# Mutating a nanobody against a Corynebacterium DUF218 protein

The target is a DUF218 domain-containing protein from Corynebacterium.

Target sequence: MEHELGPIVILGAAQYDGRPSKVLQARLNAALALGTDRHFVTTGSNLPGDRFTEAGVAARYLEVRGATHITALREGHTTGEELDAVKRAFPDIKDITLVTDPYHAPRAWLIARRHGFRATTVTAKDCPIHFPQASWFRCVIHEVGGILALVIPGLTPALHRLERIMRPNWSARHDQLERE

Starting nanobody, numbered sequentially rather than by an antibody scheme: QVQLVESGGGLVQAGGSLRLSCAVSGRTDDINGVGWFRQAPGKEREFVAGISAFTGRTYVADSAKGRFTISRDNAKNSVYLQMDSLKPEDTALYYCAASTTWNPKRGIKPSEVNYWGQGTQVTVSS

All structures and binding changes described here are computed predictions, not laboratory measurements.

## F54R

With F54R in the binder's CDR2, predicted affinity worsens. A flat aromatic ring becomes a flexible, charged side chain, but neither the starting design nor the mutant docks convincingly, so there are no reliable contacts to compare.

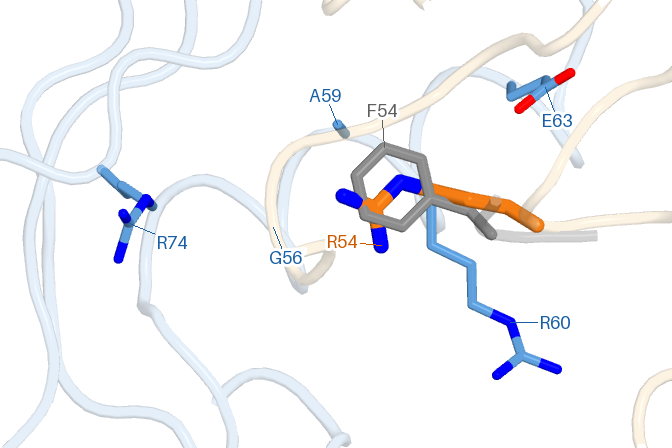
F54R near target residues A59, R60 and E63, with the old side chain gray, the new one orange and the target's residues blue. Dashes in these pictures mark polar contacts in a single prediction; only those that persist from model to model count as bonds in the text.

## N103Q

N103Q, in CDR3, is predicted to destabilize binding. It lengthens an amide side chain by one methylene. The binder's placement remains uncertain, leaving the loss unexplained.

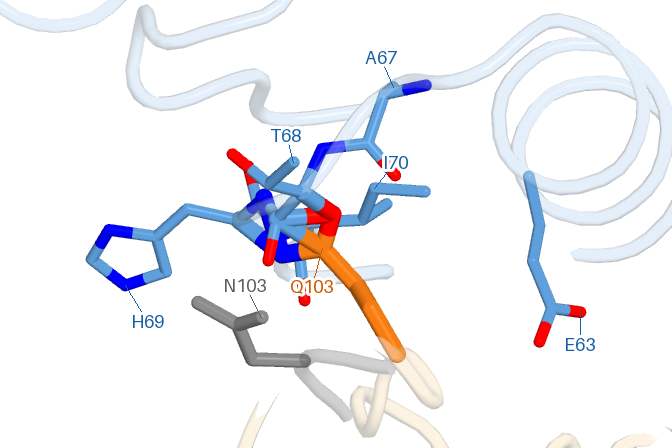
N103Q with target residues T68, H69 and I70.

## I31T

Relative to the starting design, I31T in CDR1 greatly raises predicted affinity. The binder now settles into a defined pose, although T31 itself makes no persistent contact with the target. The effect is presumably indirect, with a smaller, polar side chain perhaps letting the loop sit differently. This becomes the best design so far, and I31T is carried forward.

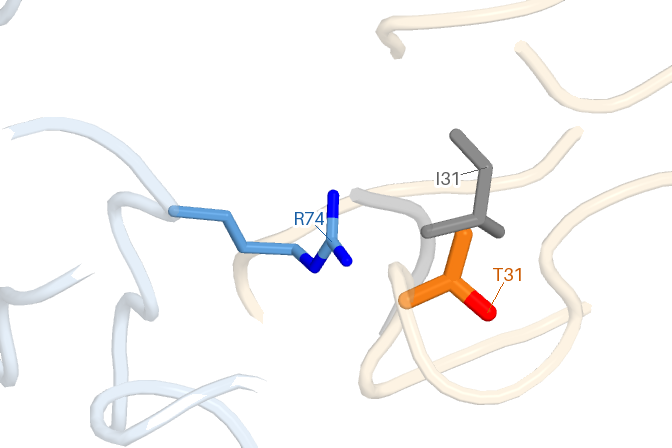
I31T with target residue R74.

## R57I

R57I is likely a setback for predicted binding. In CDR2, R57 hydrogen-bonds to the backbone of the target's helical residue E63, whereas isoleucine has no side-chain donor and only grazes it. Binder F54 gains packing against E63, apparently too little to compensate.

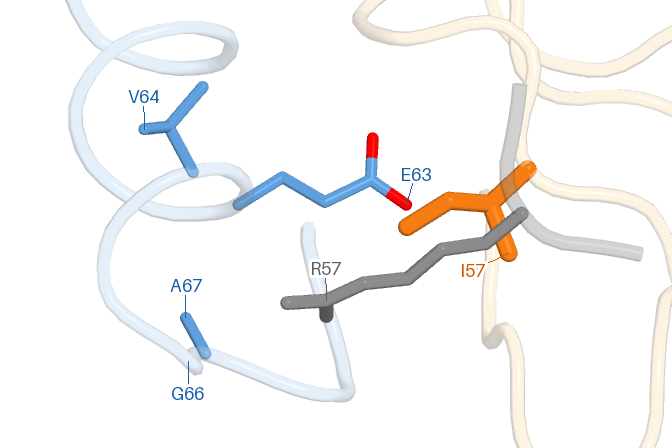
R57I with target residues E63 and V64.

## V34M

With V34M in CDR1, modelled binding deteriorates. Neither side chain holds a contact with the target, but binder R57 loses its hydrogen bond to the E63 backbone. The longer methionine may disturb packing within the nanobody and shift the loops.

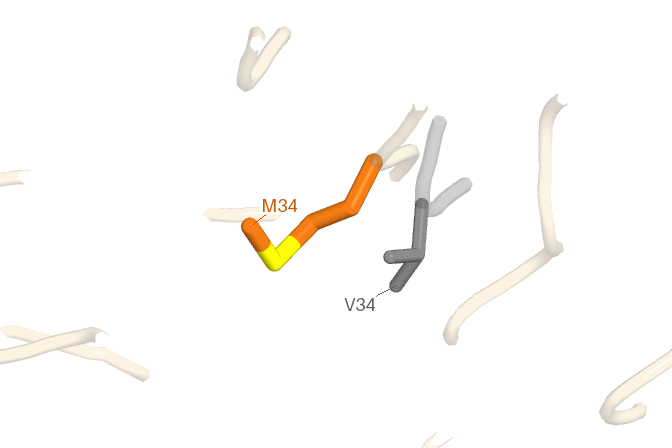
V34M, with no target residue close enough to draw.

## T55K

Predicted affinity falls sharply with T55K. In CDR2, T55 both hydrogen-bonds to target E63 and packs against it; with lysine, the defined pose disappears. A positive charge looks attractive beside a glutamate, but this spot probably needs the short reach of threonine's hydroxyl.

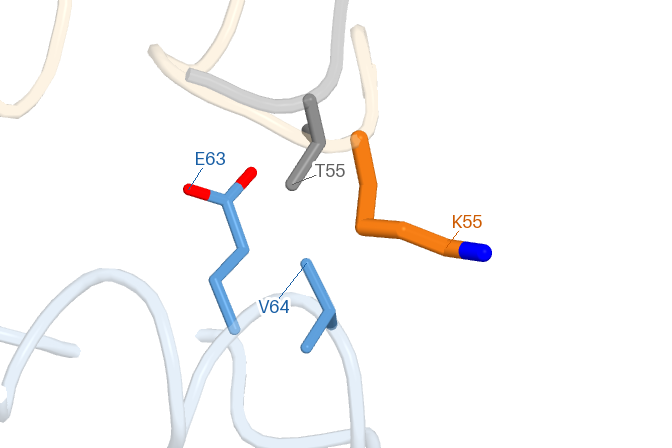
T55K with target residues E63 and V64.

## T100H

T100H, in CDR3, is predicted to be about neutral for binding. The backbone-to-backbone hydrogen bond with A72, in a target strand, survives, as it can without help from the side chain. Histidine adds packing on target R74, while binder R57 loses its bond to the E63 backbone. These changes may cancel, and T100 stays.

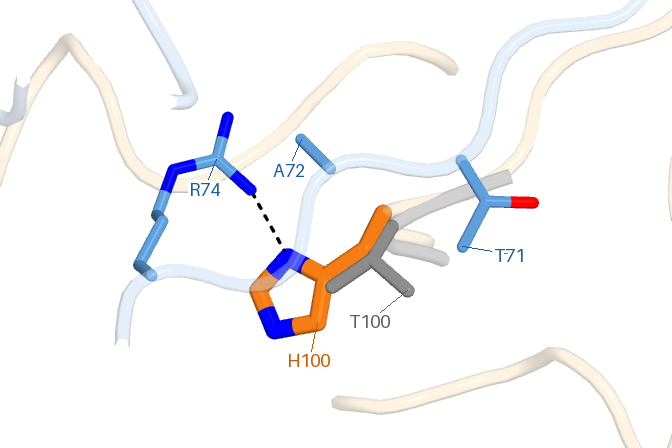
T100H with target residues T71, A72 and R74.

## T101V

Against the best design so far, T101V lowers predicted affinity. This CDR3 threonine hydrogen-bonds to target T71. Valine has nearly the same shape but no hydroxyl, and only brushes target H69, I70 and T71. Binder N32 gains packing on A72, but T100 loses its backbone bond there, suggesting that the hydroxyl helps align the loop with the strand.

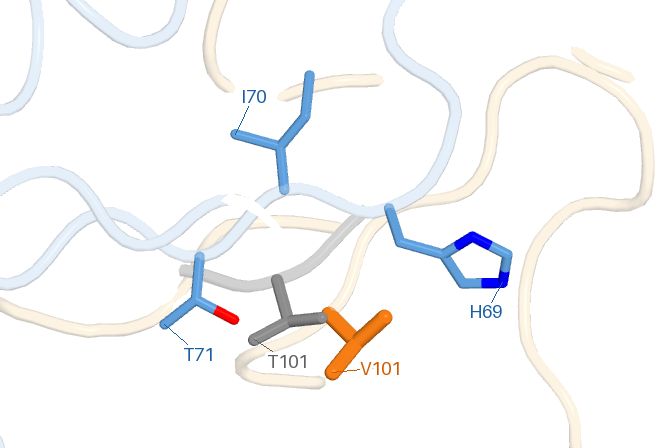
T101V with target residues H69, I70 and T71.

## T101A

T101A is expected to be a step back for binding. Alanine also cannot make the bond to target T71 and has only glancing contact with it and I70. Binder R57 loses its bond to the E63 backbone as well. Since valine and alanine both fall short, the missing hydroxyl is a likelier cause than size.

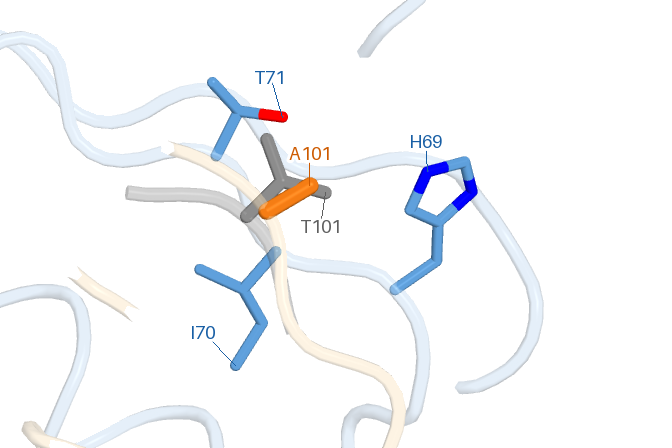
T101A with target residues H69, I70 and T71.

## S52L

For S52L, modelled binding deteriorates severely. S52 in CDR2 hydrogen-bonds to target E63, and with leucine the binder no longer finds a reliable pose. Putting a bulky hydrocarbon beside a carboxylate probably crowds it while depriving it of a partner.

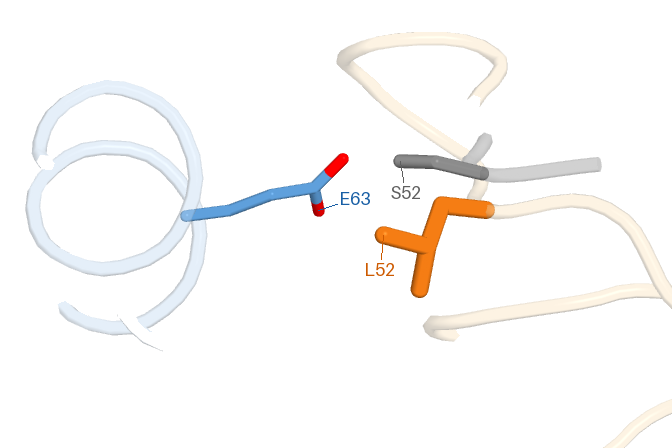
S52L with target residue E63.

## T55F

With T55F, predicted affinity worsens greatly. Threonine's hydrogen bond and packing with target E63 give way to an uncertain placement of the whole binder. As with lysine, the side chain may simply be too large, and a phenyl ring cannot replace the hydroxyl's bond.

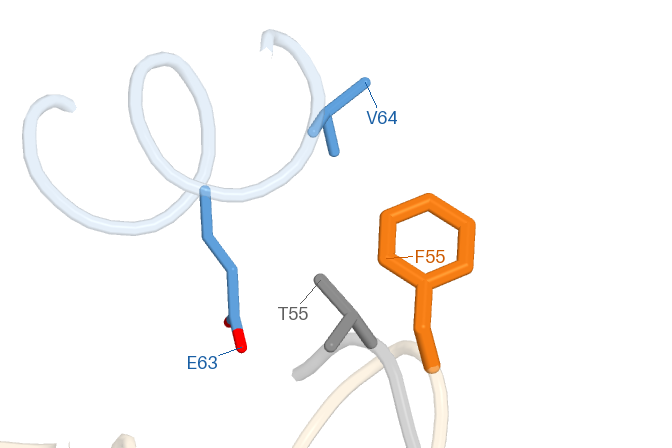
T55F with target residues E63 and V64.

## T55A

T55A is predicted to be strongly destabilizing for binding. Alanine still packs on target E63 and bonds to it through the backbone, but the interface rearranges. Binder F54 trades its backbone bond to target R60 for one to E63, where it also packs, and binder D30 gains a backbone bond to R74. In CDR3, W102 loses its hydrogen bond to E63 and N103 its bond to the T68 backbone.

Bulk alone therefore cannot explain position 55. All three replacements lack the hydroxyl, which plausibly positions E63 for its other partners.

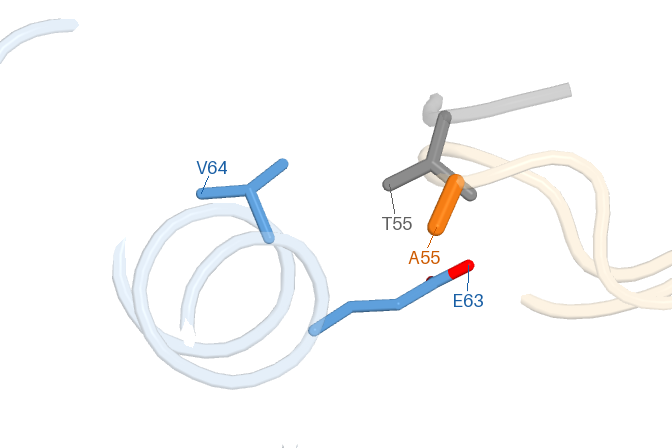
T55A with target residues E63 and V64.

## T100Y

Compared with the best design so far, T100Y lowers predicted affinity. The backbone bond to target A72 persists, binder D30 gains a backbone bond to R74, and binder N103 packs on H69. These contacts do not explain the loss, and histidine's tolerance here argues against a general ban on rings.

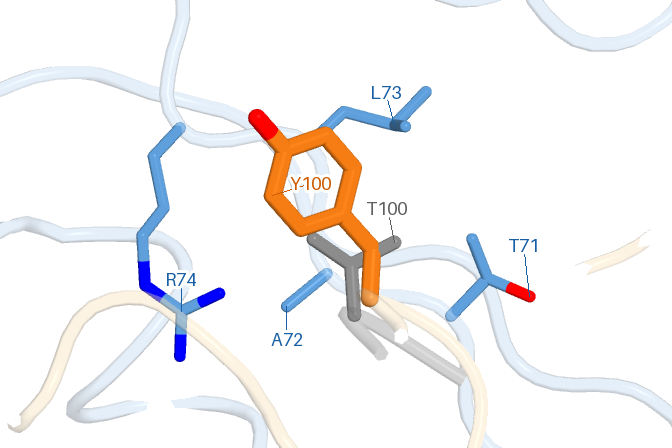
T100Y with target residues T71, A72, L73 and R74.

## R27V

R27V is likely a major setback for predicted binding. In CDR1, R27 only skims target R74, and valine makes no lasting contact. So small a contact change hardly accounts for the result; arginine may instead support the loop's shape or contribute useful charge.

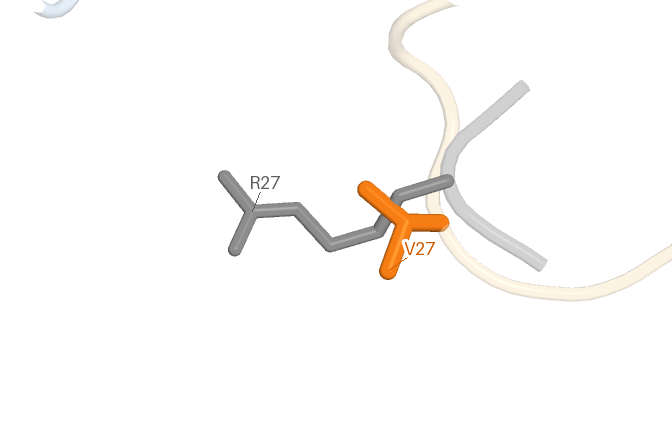
R27V, with the old binder laid onto the new pose and no target residue close enough to draw.

## A53G

With A53G, modelled binding improves. Neither residue contacts the target consistently, although binder E112 gains a hydrogen bond to target H69. Position 53 lies in CDR2 between the E63 partners S52 and T55, so glycine's backbone freedom may help that turn fit. A53G joins I31T in the best design so far.

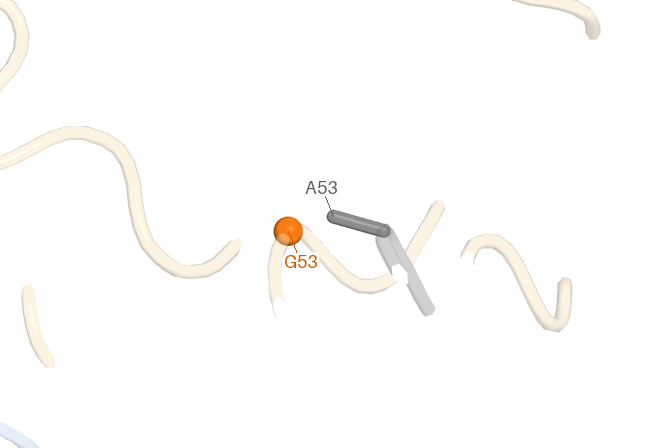
A53G, with no target residue close enough to draw.

## S52R

Predicted affinity drops steeply with S52R. Serine's hydrogen bond to target E63 is lost along with any dependable pose. Arginine could in principle form a salt bridge, but it fares as leucine does, suggesting that the site needs a small hydrogen-bonding side chain.

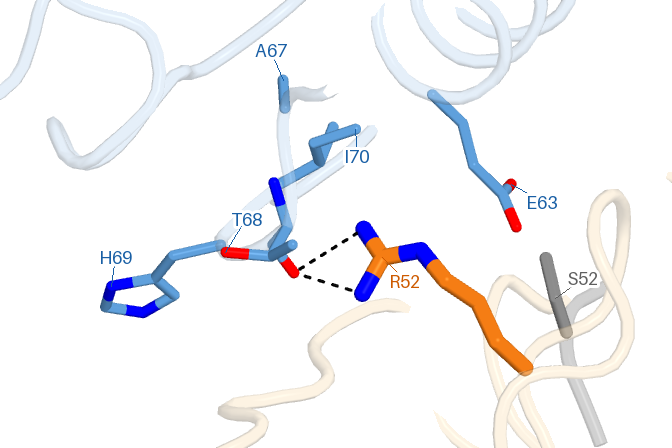
S52R with target residues E63, T68, H69 and I70.

## P104A

P104A, in CDR3, is predicted to stabilize binding. Proline packs on T68 in a target loop but has no backbone NH to donate. Alanine keeps the packing and adds a backbone-to-backbone hydrogen bond with T68, a plausible source of the gain.

Nearby, binder K105 forms a salt bridge with target D37, and binder N103 gives up its hydrogen bond and packing with T68 to pack on H69. The bond from binder E112 to H69 disappears. The mutation is kept.

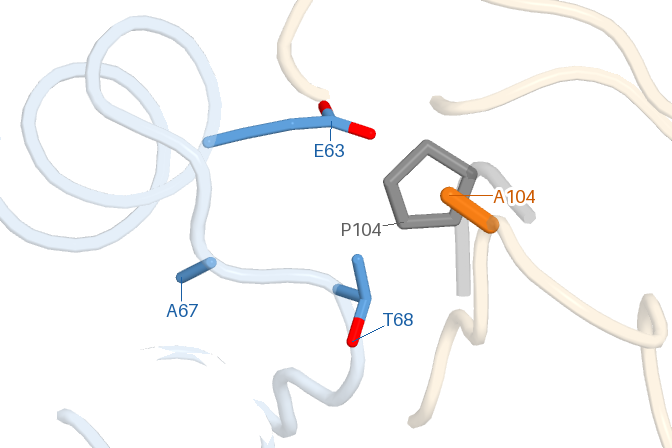
P104A with target residues E63, A67 and T68.

## The resulting design

The best design overall carries I31T, A53G and P104A. It has a confidently modelled interface and is predicted to bind far better than the start.

Final sequence: QVQLVESGGGLVQAGGSLRLSCAVSGRTDDTNGVGWFRQAPGKEREFVAGISGFTGRTYVADSAKGRFTISRDNAKNSVYLQMDSLKPEDTALYYCAASTTWNAKRGIKPSEVNYWGQGTQVTVSS

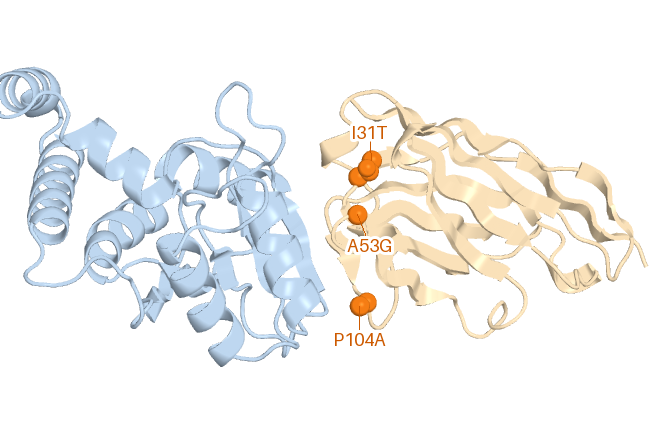
The whole final complex, with the target pale blue, the binder pale orange and side chains that differ from the start as orange spheres.

## What this target wants from a binder

The predictions favor compact hydrogen-bonding side chains around the target's E63. Binder S52 and T55 bond to it, joined by W102, while R57 packs against it and does better than isoleucine. Beside them, the aromatic F54 packs on target A59, R60, I70 and A72.

Along the target's strand and adjoining loop, they favor CDR3 backbone pairing: binder T100 with A72, W102 with I70 and A104 with T68. Position 101 appears to need a hydroxyl for target T71, and position 104 an available backbone NH. At the flanks, binder K105 pairs with target D37, while D29 and N32 engage R74, though these positions are untested by mutation.

The models argue against large side chains at 52 and 55, even positively charged ones, and against removing the hydroxyl at 55 or 101. Position 100 accepts histidine but does worse with tyrosine. Residues with little or no target contact matter too: the predictions favor threonine at 31 and glycine at 53, with R27 and V34 left in place.